Minibinder variants against a Bacillus McjB domain protein

The binder covered a mostly helical surface of the target, a Microcin J25-processing protein McjB C-terminal domain-containing protein from Bacillus. That surface combined a patch of leucines and aromatic residues with polar and charged margins. All structures and binding outcomes described here were computed, not measured.

Target sequence: MNNSKEYFVALHNLVRGLLIEDSFDVVFNKVSIQFFPMYESAKRRKAMPINIKELITFSKYLYEMDEQDALIASCVSISLTNQIVLYSNGIDAKLKIGFKKIDEKLHSHAWVELENGEVIDPQNHLGKLQVMHIFKMRDGVERWVTENENVDSYVGRK

Starting binder, 94 residues: STKAIVDMVQNMSSDSMVDIILGEDNDDEEAKKELKEAIDEIKKAIKEAYEKGDKKKLLFLLFAIVGQLLPGEYRGGGLAAEDVKETLRLSMQN

The binder's fourth helix lay across target Y7, L11, L14 and L18, and its fifth met target Q34, P37, S41 and R44. Each mutant was made from and compared with the best design so far, called the reference, which was initially the starting binder.

Mutant 1. K56N and E73I were made together in the binder's fourth helix. K56 had formed a salt bridge with target D22, and E73 had sat near the like-charged target E54. The model output was impaired binding, so neither was kept. N56 hydrogen-bonded to target D22, and I73 touched target Y7. Losing the salt bridge may have contributed, but the pair did not separate the two effects.

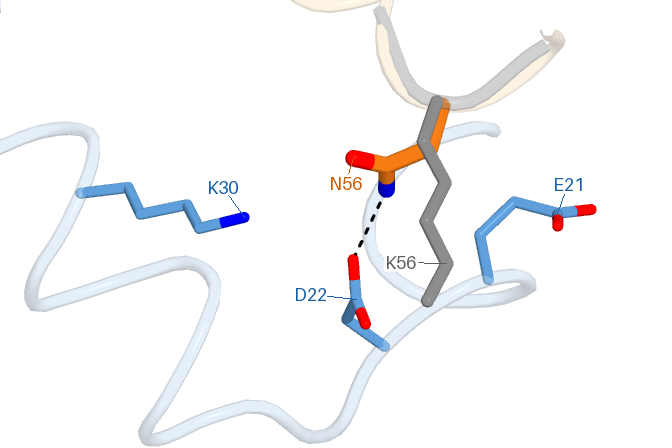
K56N beside target E21, D22 and K30, with the old side chain gray, the new one orange and target residues blue. Dashes in these pictures mark polar contacts in a single prediction; the text counts only contacts that most of the models share.

Mutant 2. F63G was paired with V84E. Binder F63, in the fourth helix, had nestled among target L11, L14, V15, L18, V31, F35 and I84, while binder V84, in the fifth, had no steady partner. The predicted consequence was greatly weakened binding, and the reference stood. The binder could not be placed reliably. Glycine may have destabilized the helix, though V84E could also have been responsible.

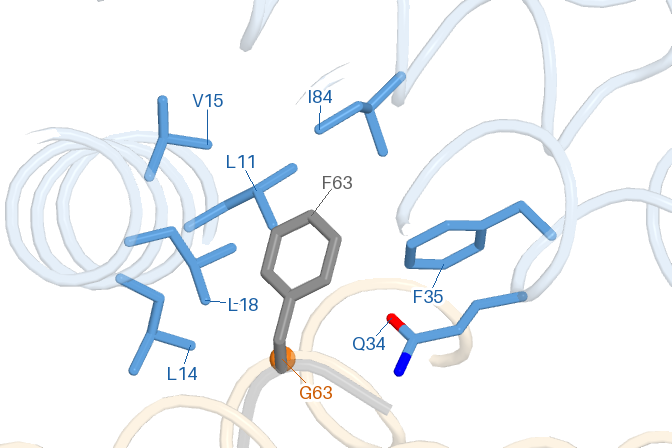
F63G among target L11, L14, V15, L18 and F35.

Mutant 3. E73I was tried alone, removing the binder carboxylate near target E54. In the model, this variant seemed to bind less strongly than the reference, and it was dropped. I73 again touched target Y7, and a backbone hydrogen bond between binder R75 and target N89 disappeared. Relieving the apparent repulsion perhaps counted for less than losing a polar side chain here.

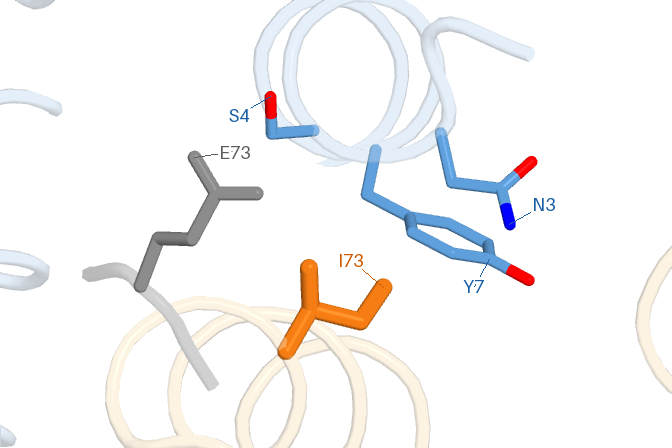
E73I near target N3, S4 and Y7, with the old binder superposed on the new pose.

Mutant 4. E73F put an aromatic ring in place of the same glutamate near target E54. When it was introduced, looser binding was predicted, and E73 stayed. F73 leaned against target Y7, and the bond between binder R75 and target N89 was lost again. A larger hydrophobic side chain apparently suited the position poorly as well.

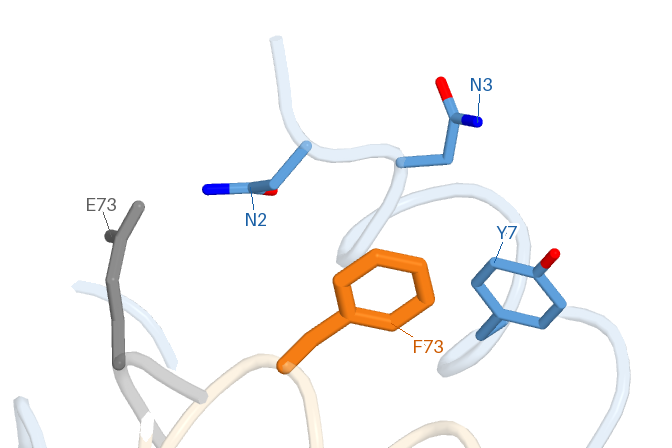
E73F near target N2, N3 and Y7, with the old binder superposed on the new pose.

Mutant 5. F63Y and Q68R changed two fourth-helix residues, which had touched the target's hydrophobic patch and its M38, respectively. Computed affinity showed a steep decline from the reference, and both were discarded. No dependable bound arrangement emerged. A hydroxyl forced among nonpolar residues or a positive charge beside the methionine could have been costly, but neither was tested alone.

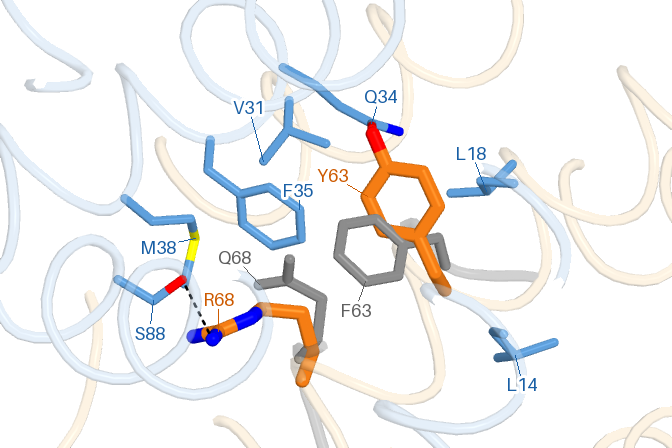
F63Y and Q68R with target L14, L18, V31, F35 and M38.

Mutant 6. P71V replaced a fourth-helix proline that had rested against target S4 and Y7. It was a predicted gain for binding and became the reference. V71 only grazed target S88 and N89, but binder V66 gained target A10 and L11, and binder L70 reached target S4. Proline lacks the amide hydrogen used in helical bonding, so its removal may have let the helix settle better.

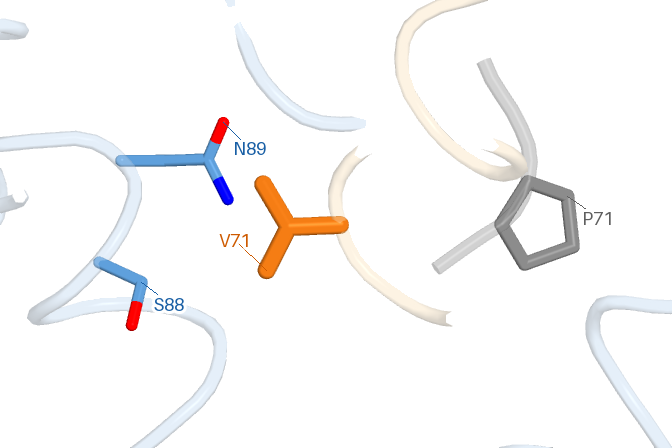
P71V near target S88 and N89, with the old binder superposed on the new pose.

Mutant 7. E73L was made in the new reference, where E73 lay against target N2, N3, S4 and Y7 and hydrogen-bonded to the N3 backbone. The model output was severely impaired binding, and glutamate was retained. L73 still touched target N3 and Y7 but could not form that bond. As with isoleucine and phenylalanine, a nonpolar group probably matched the target's polar N-terminal segment badly.

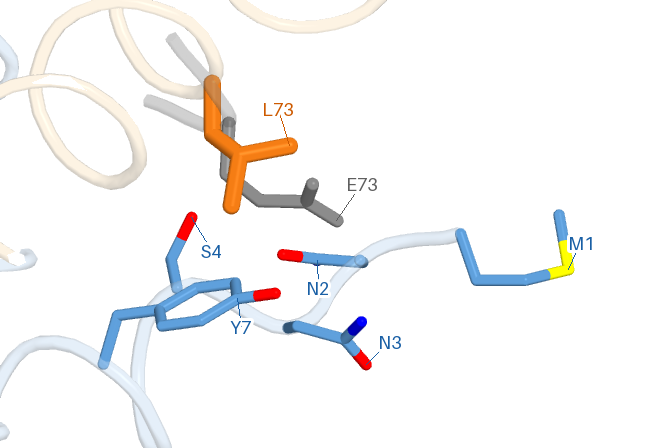
E73L beside target M1, N2, N3, S4 and Y7.

Mutant 8. D83N and E86N neutralized two acids in the fifth helix. D83 had made a hydrogen bond to target S41 and a salt bridge with target R44, while E86 had touched target P37. The modelled consequence was weakened binding, so the pair was set aside. N83 bonded to target S41 and the P37 backbone, and N86 to the backbone of target Y154. These bonds perhaps failed to repay the lost salt bridge, although neither replacement was isolated.

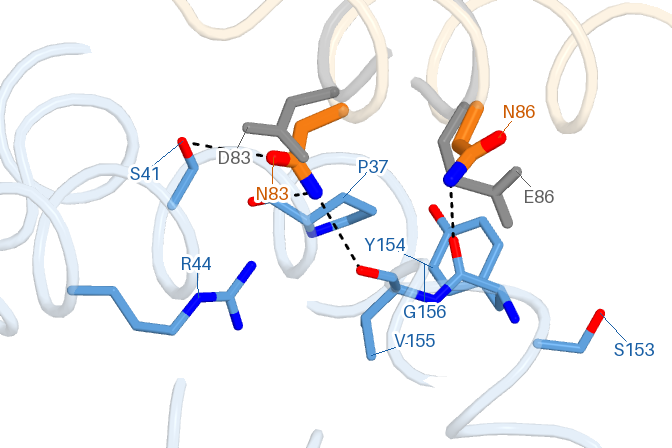
D83N and E86N with target P37, S41, R44 and Y154.

Mutant 9. R75Q removed a positive charge, late in the fourth helix, that had been close to target R45. This variant seemed by computation to bind more strongly than the reference, and it was carried forward. Q75 lay against target M48 and hydrogen-bonded to its backbone and to target N89. The neutral amide probably relieved repulsion while satisfying nearby polar groups.

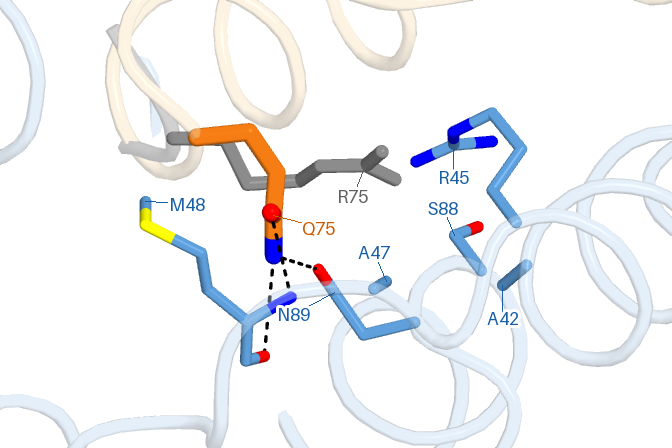
R75Q among target R45, A47, M48 and N89.

Mutant 10. Y74H shortened the neighboring binder residue, which had touched target I50, N51 and E54 and bonded to the N51 backbone. With it introduced, predicted binding held steady, and the reference was unchanged. H74 hydrogen-bonded to target E54. One polar contact may simply have stood in for another, suggesting that the tyrosine ring was dispensable.

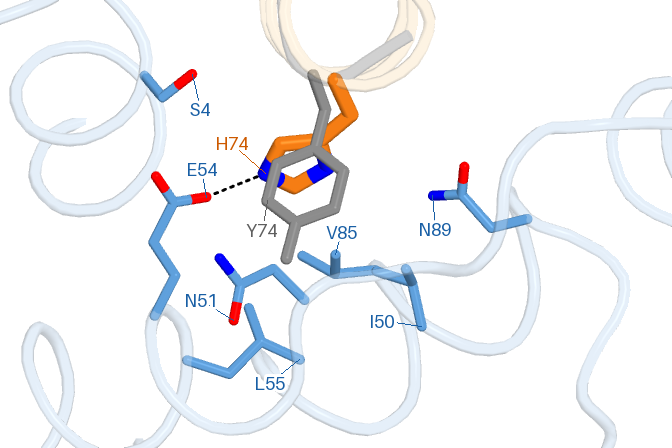
Y74H near target I50, N51, E54 and N89.

Mutant 11. V71K put a long, charged side chain where valine had only brushed target M38, S88 and N89. It was a large predicted loss for binding, and valine stayed. K71 reached target M38 and hydrogen-bonded to the target's S88 backbone and N89, while binder Q75 lost its bonds to target M48 and N89. Lysine may have displaced a better partner while partly burying its own charge.

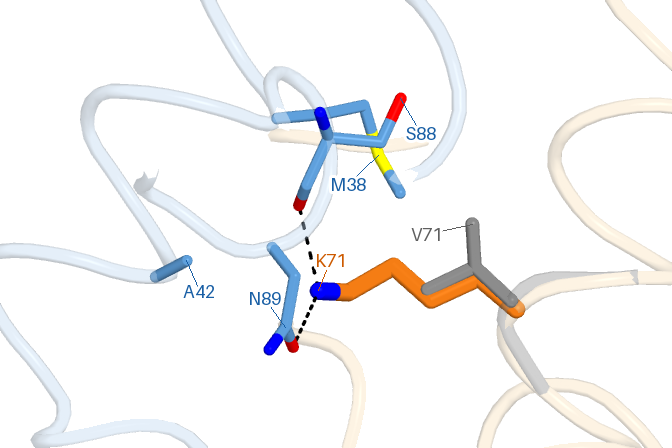
V71K among target M38, A42, S88 and N89.

Mutant 12. F63A and Y74Q removed two aromatic rings from the fourth helix. F63 had occupied the target's hydrophobic patch, and Y74 had met target I50, N51 and E54. The pair was a modelled gain for binding and became the reference. A63 touched only target L14, and Q74 hydrogen-bonded to target N89. Binder L59, L70 and V71 gained target L14, V85 and M38, respectively. Alanine, which favors helices more than glycine does, may have allowed closer seating, or the new polar bond may have helped; the credit could not be divided.

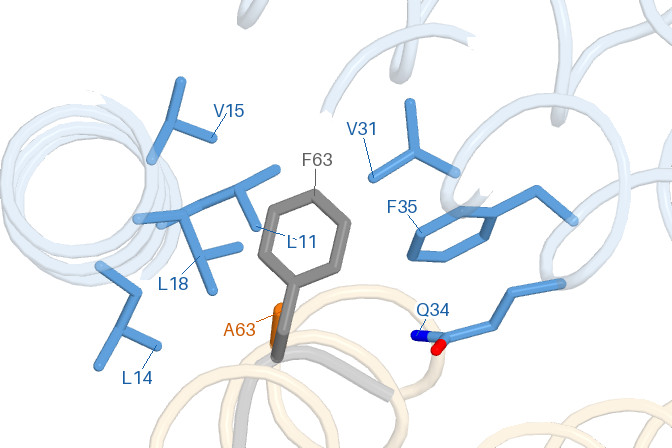
F63A facing target L11, L14, L18, V31 and F35.

Mutant 13. G78Y added a ring to the loop between the binder's fourth and fifth helices, where glycine had made a backbone hydrogen bond to target R45. The model output was essentially unaltered binding, and the replacement was not adopted. Y78 kept that bond and found no new partner, presumably because the interaction relied on the main chain.

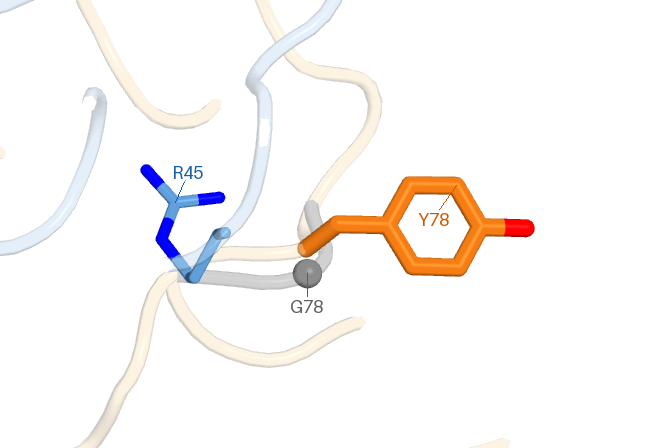
G78Y beside target R45.

Mutant 14. K56R exchanged one basic residue for another, where lysine had touched target E21 and formed a salt bridge with target D22. The expected consequence was preserved binding, and lysine was kept. R56 maintained the bridge but also approached the like-charged target K30. Either positive side chain appeared adequate at this acidic edge.

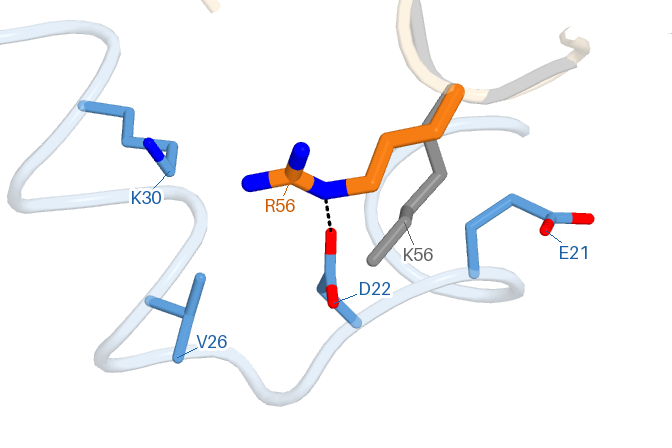
K56R with target E21, D22, V26 and K30.

Mutant 15. E86Y replaced the fifth-helix glutamate that had rested on target P37. The variant seemed, in the model, to bind about as strongly as the reference, which stayed in place. Y86 touched the same proline, while binder T87 and L90 lost contact with target Q34. The position apparently tolerated either side chain and did not require a charge.

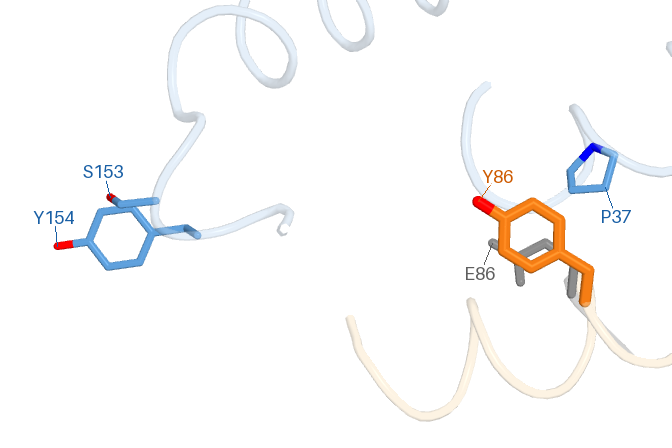
E86Y near target P37, S153 and Y154.

The best design overall was mutant 12, carrying F63A, P71V, Y74Q and R75Q. It was predicted to bind far better than the starting binder, with a confidently modelled interface.

Final sequence: STKAIVDMVQNMSSDSMVDIILGEDNDDEEAKKELKEAIDEIKKAIKEAYEKGDKKKLLFLLAAIVGQLLVGEQQGGGLAAEDVKETLRLSMQN

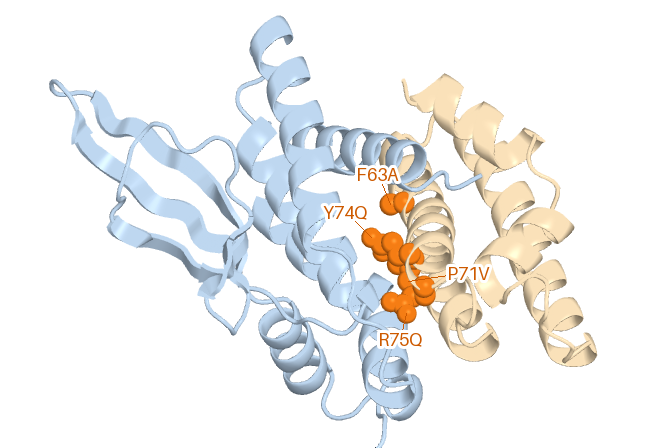
The whole final complex, with the target pale blue, the binder pale orange and side chains that differ from the start as orange spheres.

The predictions favored a nonpolar binder face, formed by I5, L59, F60, L62, A63, V66 and L70, over target Y7, L11, L14, L18 and V31, though most of these positions were never varied. Binder position 63 did not need a large ring: alanine served, whereas glycine and tyrosine appeared in much poorer mutants, all three alongside a second replacement. At binder position 71, valine was preferred to proline and especially to lysine.

Around that face, the predictions favored matched polar groups: neutral amides at binder 74 and 75 toward target N89 and M48, a positive residue at binder 56 against target D22, and an acid at binder 83 against target R44. The preferences at 56, 74 and 83 rested on paired replacements and were less certain. Binder 78 and 86 accepted tyrosine without predicted benefit. The clearest things to avoid were a hydrophobic substitute for binder E73 and a positive charge at binder 71 or 75.